# An antibody Fv against a mycobacterial MmpS protein

The surface this antibody covers is a stretch of beta strands on the MmpS family transport accessory protein of Mycolicibacterium goodii. Aromatic and aliphatic side chains lie among polar and charged ones, bordered by loops and the C-terminal tail.

Target sequence: MVAYKLYANRDWTVTFEVTGTGTSATIRYWAAEDGGNIFRDDSAALPWAREITLSGSQNAFVLDAFPATEDDTVTCSATVNGQVIVTKTASPGKQVVCLGVNPDARK

Starting Fv: VH: QVQLQQPGAEVVKPGASVRLSCKASGYTFTDYDINWVKQRPGQGLEWIGNIHPGSGNTNHNEKFKSKATLTADTSSSTAYMQLSSLTSDDSAVYYCARDLDNTNFLAYWGQGTTLTVSS VL: DVQMTQSPASLSVSVGETVTITCRASENLGIFLAWYQQKQGKSPQLLVYAVLLLEAGVPSRFSGSGSGTQYSLKINSLQSEDFGSYYCQHWNRTSITFGSGTKLEIK

Predicted structure:
């Protein structure tokens, strides 16, 4: 349908957050502009936040984080249009992954 | 834990219809899609379509739009695929699978139903 | 209408070798790319999703990479339990497409 295609092609924003018990973490996320570039910061200061604009052709997001030490925990979250889509906390020393889709995208 | 249960085998005659089932447990059935995948002997995977049991919305691979009808019974947490006008080309293993976190990555799979279309 | 071709179609390798399986697509896939392993007589199992993220329980000798129209699955230090068929998969909001498949045989 034309209306569905127009709506599905709009750029959209996601707000990523990473918090944790340590002062830094390794953080990655996909900004799918120009063929799926990966943002990566091996020592991102916590708390960390970014607002990311994604192409309307990309209806999903992924954010992951690794704690700096095996005793630290990390929590990731993703928010779209004021709605928290996902919040996850990993066990100490473990990666956390926040994966989800644009809630405004029609199925 | 998430489980998808399928009957192991079905034998049917050419020209008939068959309804394959996929019983879900371990999660909220209405919140996730059920996908159907075909695999002929010695062949690759072919996506047939999916259904969202909560809304009833379906999507189909164009190849299967007239062949497969997807439904769900929320009271029994069971998804169904009806295949019509069966031919020997429909002989295959049919899997159901559930998505990962409302994406279309398929994290949970049934064991598959082997459909044999035989005279 | 995405076409996905895997190479090689089949491969015989020895335990301990490193293998790379490639998936080529007719259009940019972004992050919507996964890899599945299927052992003979069994259901497919998700290995890698969002290009590079390992599903729970998948050994770290597996890794995914790629962007645009070319994606790869790499298996370092191949083990005897890794034999079987491998499929890449792309999806968008309304459809799923599997690659042509790669059969991996252990010498």

All structures and binding outcomes here come from a model's predictions, and none is measured. Numbering runs sequentially along each chain. Antibody residues carry HC or LC for the heavy or light chain, and unprefixed residues belong to the target. Each candidate is built on the running best, initially the starting Fv, and compared with it.

## 1. HC D101->F

HC D101->F is predicted to destabilize the complex. The aspartate, in CDR-H3, forms a salt bridge with K88 that phenylalanine cannot make. Losing it may be the cost, though the model cannot place this candidate reliably.

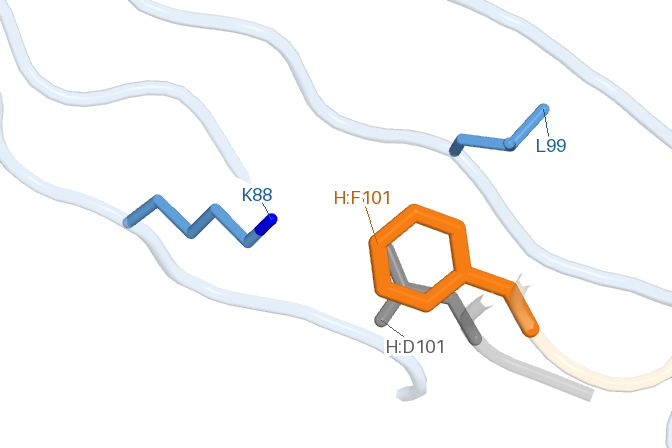
HC D101->F, with the old side chain in gray, the new one in orange, and target K88 and L99 in blue. Only one of the repeated predictions is pictured each time, with dashes for its possible hydrogen bonds; the text follows the consensus of the predictions, so the two can differ.

## 2. LC I31->F

With LC I31->F, computed binding goes up. In CDR-L1, isoleucine rests against W30, Q58 and A60. Phenylalanine keeps W30 and A60 but trades Q58 for F61 and V62, apparently reaching further across a hydrophobic patch. This becomes the running best.

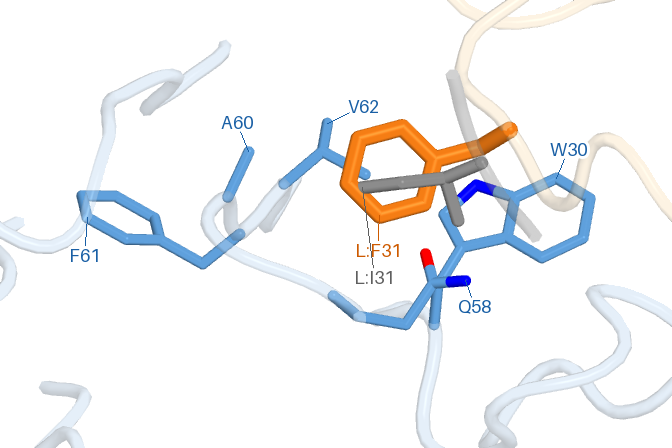
LC I31->F with target W30, Q58, A60, F61 and V62.

## 3. LC F31->Y

LC F31->Y makes the Fv much less likely to bind, by the model. Tyrosine retains W30 and V62 and hydrogen-bonds to Q58 and the A60 backbone, but gives up packing against A60 and F61. Those bonds may not repay the cost of taking a hydroxyl out of water. Phenylalanine stays.

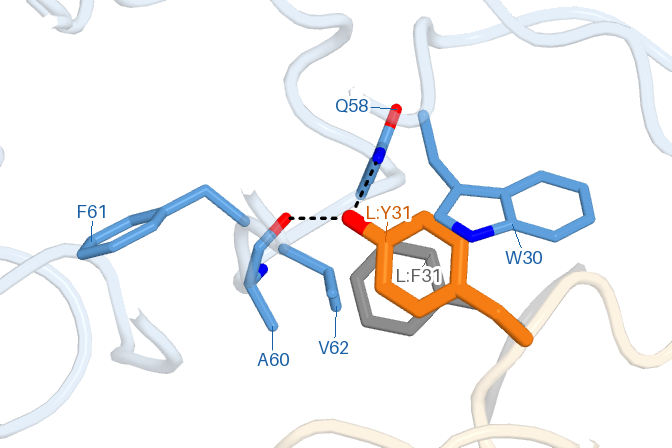
LC F31->Y beside target W30, Q58, A60, F61 and V62.

## 4. HC N102->D, LC F31->Y, LC F32->N

Combining HC N102->D, LC F31->Y and LC F32->N sends computed binding sharply down. In CDR-H3, the aspartate replaces a hydrogen bond to R106 with a salt bridge and meets V101. The tyrosine keeps its predecessor's packing and bonds to the A60 and F61 backbone. LC N32 only grazes N59 and A60, where phenylalanine lay against Q58 and A60.

The tyrosine is a plausible culprit, since it is costly alone, but these changes cannot be separated here. None is kept.

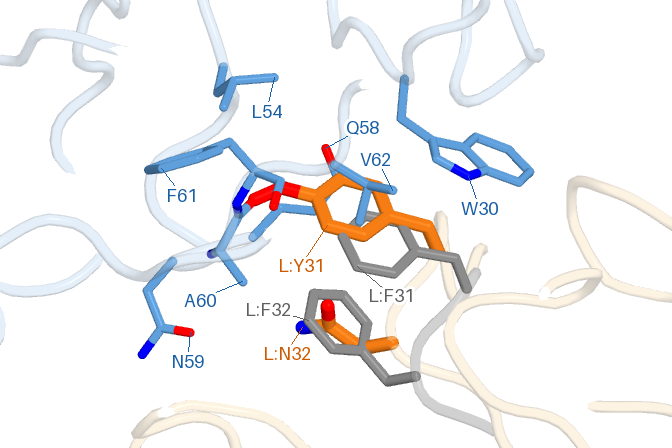
LC F31->Y and LC F32->N with target W30 and Q58 through V62.

## 5. HC T103->G

HC T103->G is predicted to destabilize the complex severely. The threonine sits against L99, and the glycine candidate has no dependable docking arrangement. Removing the side chain probably both uncovers the leucine and loosens CDR-H3.

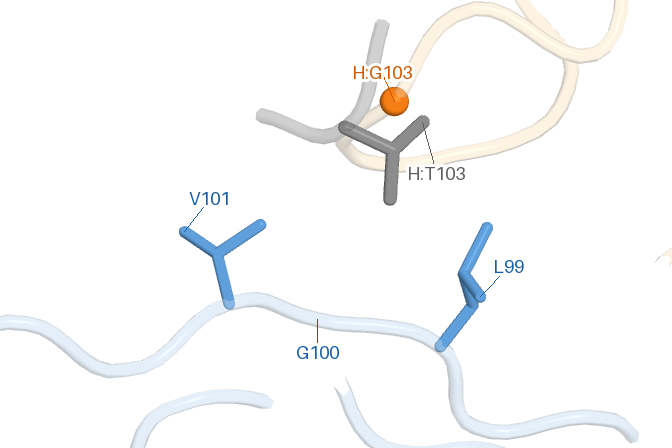
HC T103->G near target L99, G100 and V101.

## 6. HC L100->N, HC N102->R, LC N28->P

The model finds binding far less likely with HC L100->N, HC N102->R and LC N28->P. The original residues contact L99, R106 and D34, respectively, and the new contacts are unresolved. Lost hydrophobic packing, repulsion between arginines or a proline-constrained CDR-L1 could each contribute.

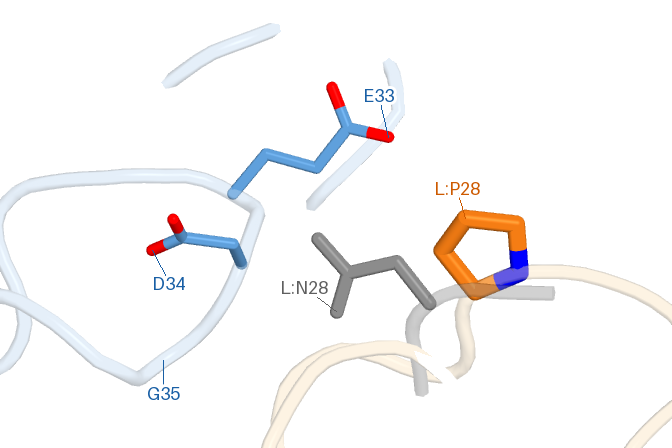
LC N28->P beside target E33, D34 and G35.

## 7. LC A50->L

Computed binding falls steeply with LC A50->L. This CDR-L2 alanine only brushes W30, yet with leucine the model settles on no convincing complex. The likely reading is that there is little room here, however light the original contact.

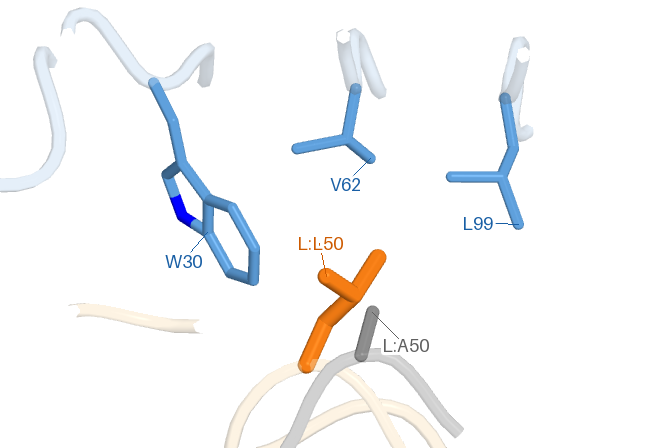
LC A50->L with target W30, V62 and L99.

## 8. HC D101->Y

HC D101->Y lowers computed binding. Tyrosine preserves the aspartate's contact with L99 but loses the K88 salt bridge. Both aromatic replacements fall short, suggesting that charge matters more here than added surface.

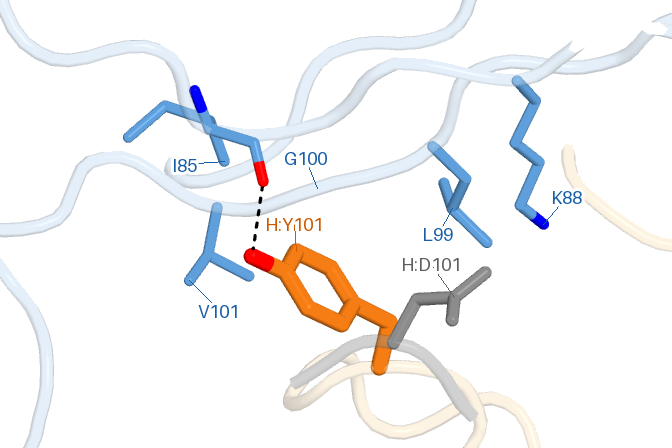
HC D101->Y among target I85, K88, L99 and V101.

## 9. LC Y49->F

LC Y49->F leaves the Fv less likely to bind, by the model. The framework tyrosine lies against L99, and phenylalanine touches both V97 and L99. These contacts do not explain the loss, and the tyrosine stays.

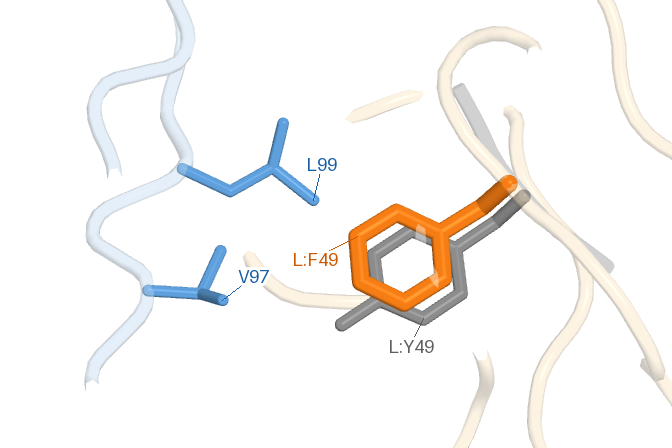
LC Y49->F beside target V97 and L99.

## 10. LC N28->E, LC F31->Y, LC F32->M

Together, LC N28->E, LC F31->Y and LC F32->M are predicted to destabilize the complex strongly. Glutamate loses the contact with D34, perhaps through charge repulsion. Tyrosine again bonds to the A60 backbone, while methionine keeps Q58 but loses A60. The Fv also shifts on the target, so blame is hard to assign, although the tyrosine remains suspect.

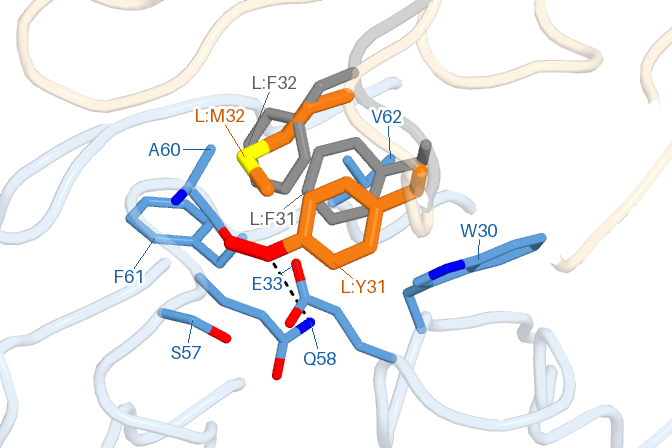
LC F31->Y and LC F32->M with target W30, Q58, A60, F61 and V62.

## 11. HC T103->H

With HC T103->H, computed binding goes down. Histidine retains L99, reaches A60 and G100, and hydrogen-bonds to the F61 and G100 backbone. Elsewhere, however, HC F105 loses L99, LC F32 loses Q58 and LC R93 loses A105. The larger side chain seems to gain its contacts at its neighbors' expense.

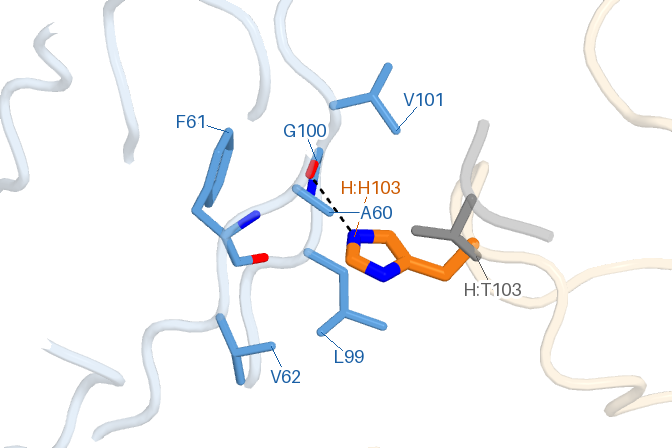
HC T103->H among target A60, F61, L99 and G100.

## 12. HC H52->Y, LC F31->I, LC L53->F

The candidate carrying HC H52->Y, LC F31->I and LC L53->F is much less likely to bind, by the model. In CDR-H2, tyrosine loses a marginal contact with R106. In CDR-L2, phenylalanine exchanges V97 for W30, I38, V62 and D64. Isoleucine withdraws from F61 and V62, reversing the earlier gain and probably explaining part of the drop.

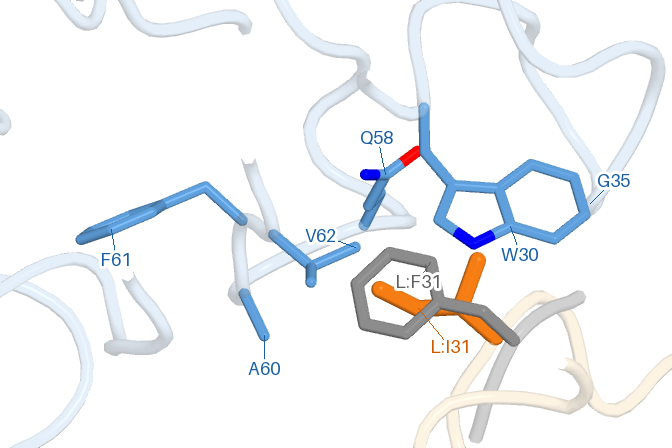
LC F31->I with target W30, Q58, A60, F61 and V62.

## 13. HC N57->Y, HC N102->T, LC F32->I

HC N57->Y, HC N102->T and LC F32->I leave computed binding about level. The CDR-H2 change swaps a glancing contact with K107 for one with R106. Threonine loses the R106 hydrogen bond, and isoleucine leaves Q58 and only skims A60. The lost contacts may be dispensable, unless opposing effects cancel. The running best still carries only LC I31->F.

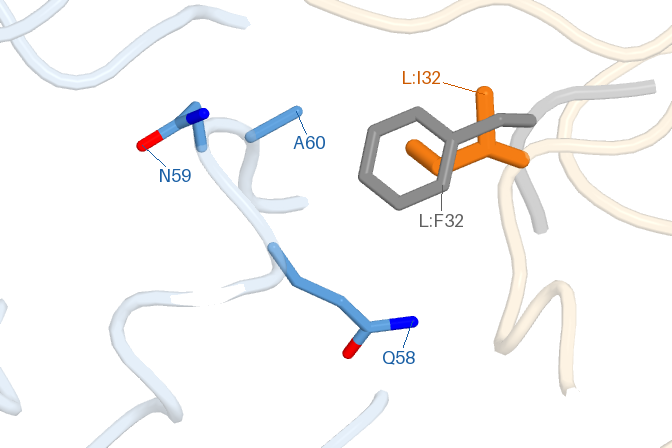
LC F32->I beside target Q58, N59 and A60.

## 14. LC F31->M

LC F31->M is predicted to stabilize the complex. Methionine meets W30, A60, F61 and V62 just as phenylalanine does, so the partners alone do not explain the gain. Its flexible, unbranched chain may fit them more comfortably. The change is carried forward.

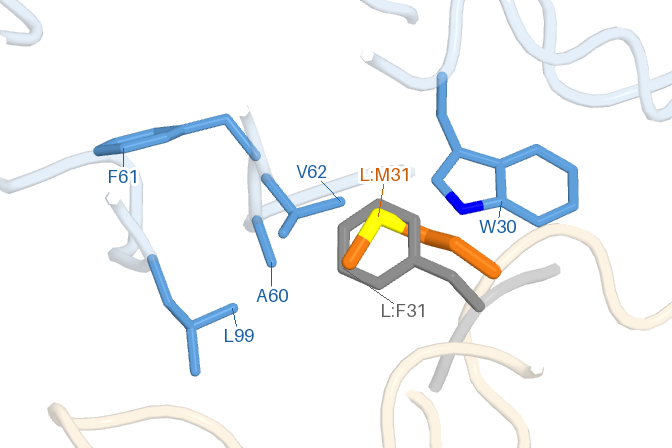
LC F31->M with target W30, A60, F61 and V62.

## 15. LC M31->L

After LC M31->L, computed binding drops sharply. Methionine's packing from W30 to V62 gives way to a complex too uncertain to interpret. Leucine is similar in size and also hydrophobic, so its branched shape may be the problem. Methionine stays.

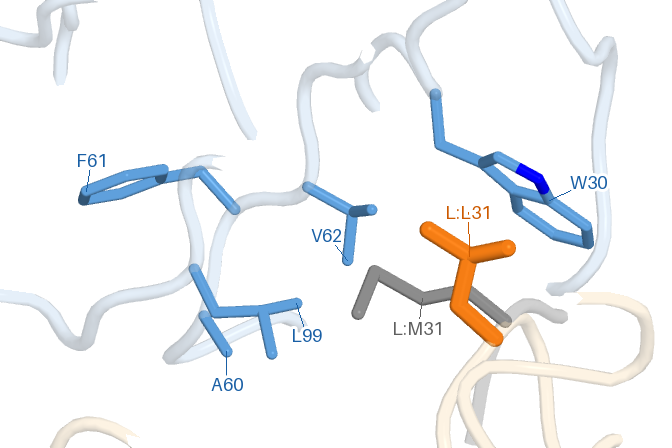
LC M31->L near target W30, A60, F61 and V62.

## 16. LC L52->Y, LC E55->V, LC R93->E

LC L52->Y, LC E55->V and LC R93->E make binding more likely, by the model. In CDR-L2, leucine only brushes R28, I38 and D64, whereas tyrosine lies against R28, W30 and I38, a mixed surface suited to a polar aromatic. LC position 55 has no persistent contact either way. In CDR-L3, glutamate keeps arginine's contact with N59, adds a hydrogen bond to it and leaves A105.

Meanwhile, HC D33, HC N57 and HC N102 lose interactions with the tail at R106 and K107. No single change can be credited, and all three enter the running best.

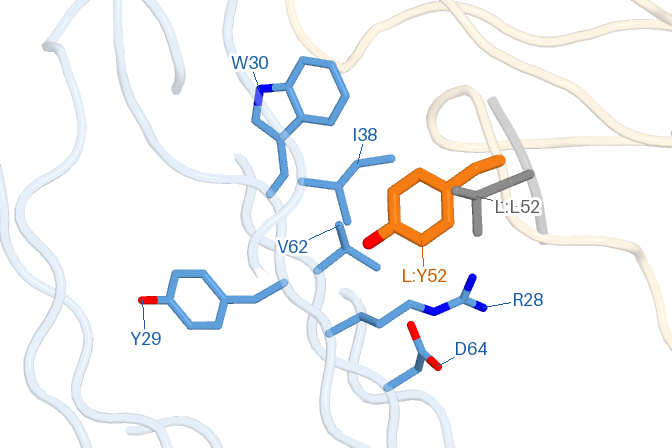
LC L52->Y with target R28, W30, I38 and D64.

## 17. LC F32->N

LC F32->N raises computed binding. Phenylalanine's packing against Q58 and A60 gives way to a hydrogen bond with N59, while LC W91 gains A60 and LC M31 leaves Q58. A small amide plausibly suits this polar loop. The change is kept, although it is also part of candidate 4, so a poor combination need not condemn each member.

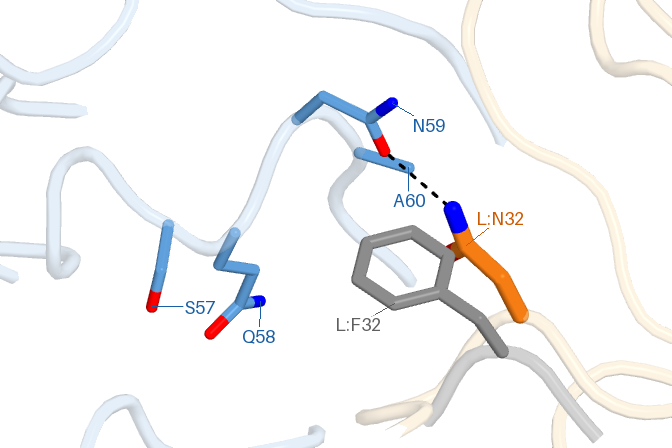
LC F32->N beside target S57, Q58, N59 and A60.

## The resulting design

Candidate 17 is the overall best, and far more likely to bind than the starting Fv, by the model. It carries LC I31->M, LC F32->N, LC L52->Y, LC E55->V and LC R93->E, with the heavy chain unchanged, and its interface is confidently predicted.

Final Fv: VH: QVQLQQPGAEVVKPGASVRLSCKASGYTFTDYDINWVKQRPGQGLEWIGNIHPGSGNTNHNEKFKSKATLTADTSSSTAYMQLSSLTSDDSAVYYCARDLDNTNFLAYWGQGTTLTVSS VL: DVQMTQSPASLSVSVGETVTITCRASENLGMNLAWYQQKQGKSPQLLVYAVYLLVAGVPSRFSGSGSGTQYSLKINSLQSEDFGSYYCQHWNETSITFGSGTKLEIK

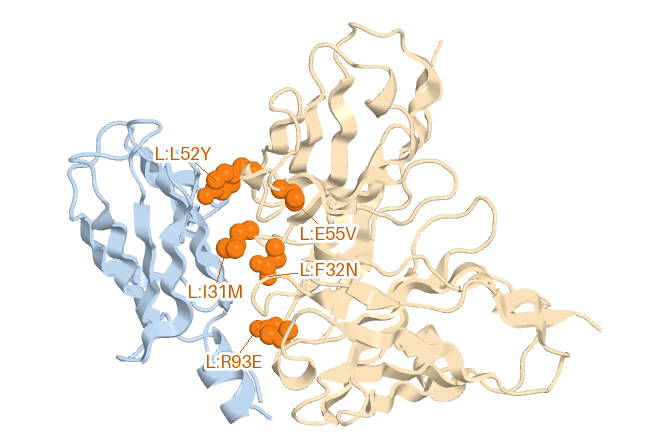
The final complex, with the target in pale blue, the Fv in pale orange and side chains that differ from the start as orange spheres.

## What this target wants from a binder

The predictions favor covering two hydrophobic patches. Around L99 sit HC L100, HC T103, HC F105 and LC Y49, with HC D101 supplying a negative charge for K88. Over W30, A60, F61 and V62, they prefer flexible, nonpolar LC M31, with small LC A50 and aliphatic LC V51 nearby. At the edges they favor hydrogen-bonding partners for N59, from LC N32 and LC E93, and aromatic LC Y52 against R28, W30 and I38, though the last two are supported only as part of a group. Contacts with the tail appear more negotiable.

The predictions argue against tyrosine or branched side chains at LC 31, leucine's bulk at LC 50, removing the hydroxyl of LC Y49, aromatics in place of HC D101, and either shrinking HC T103 to glycine or enlarging it to histidine.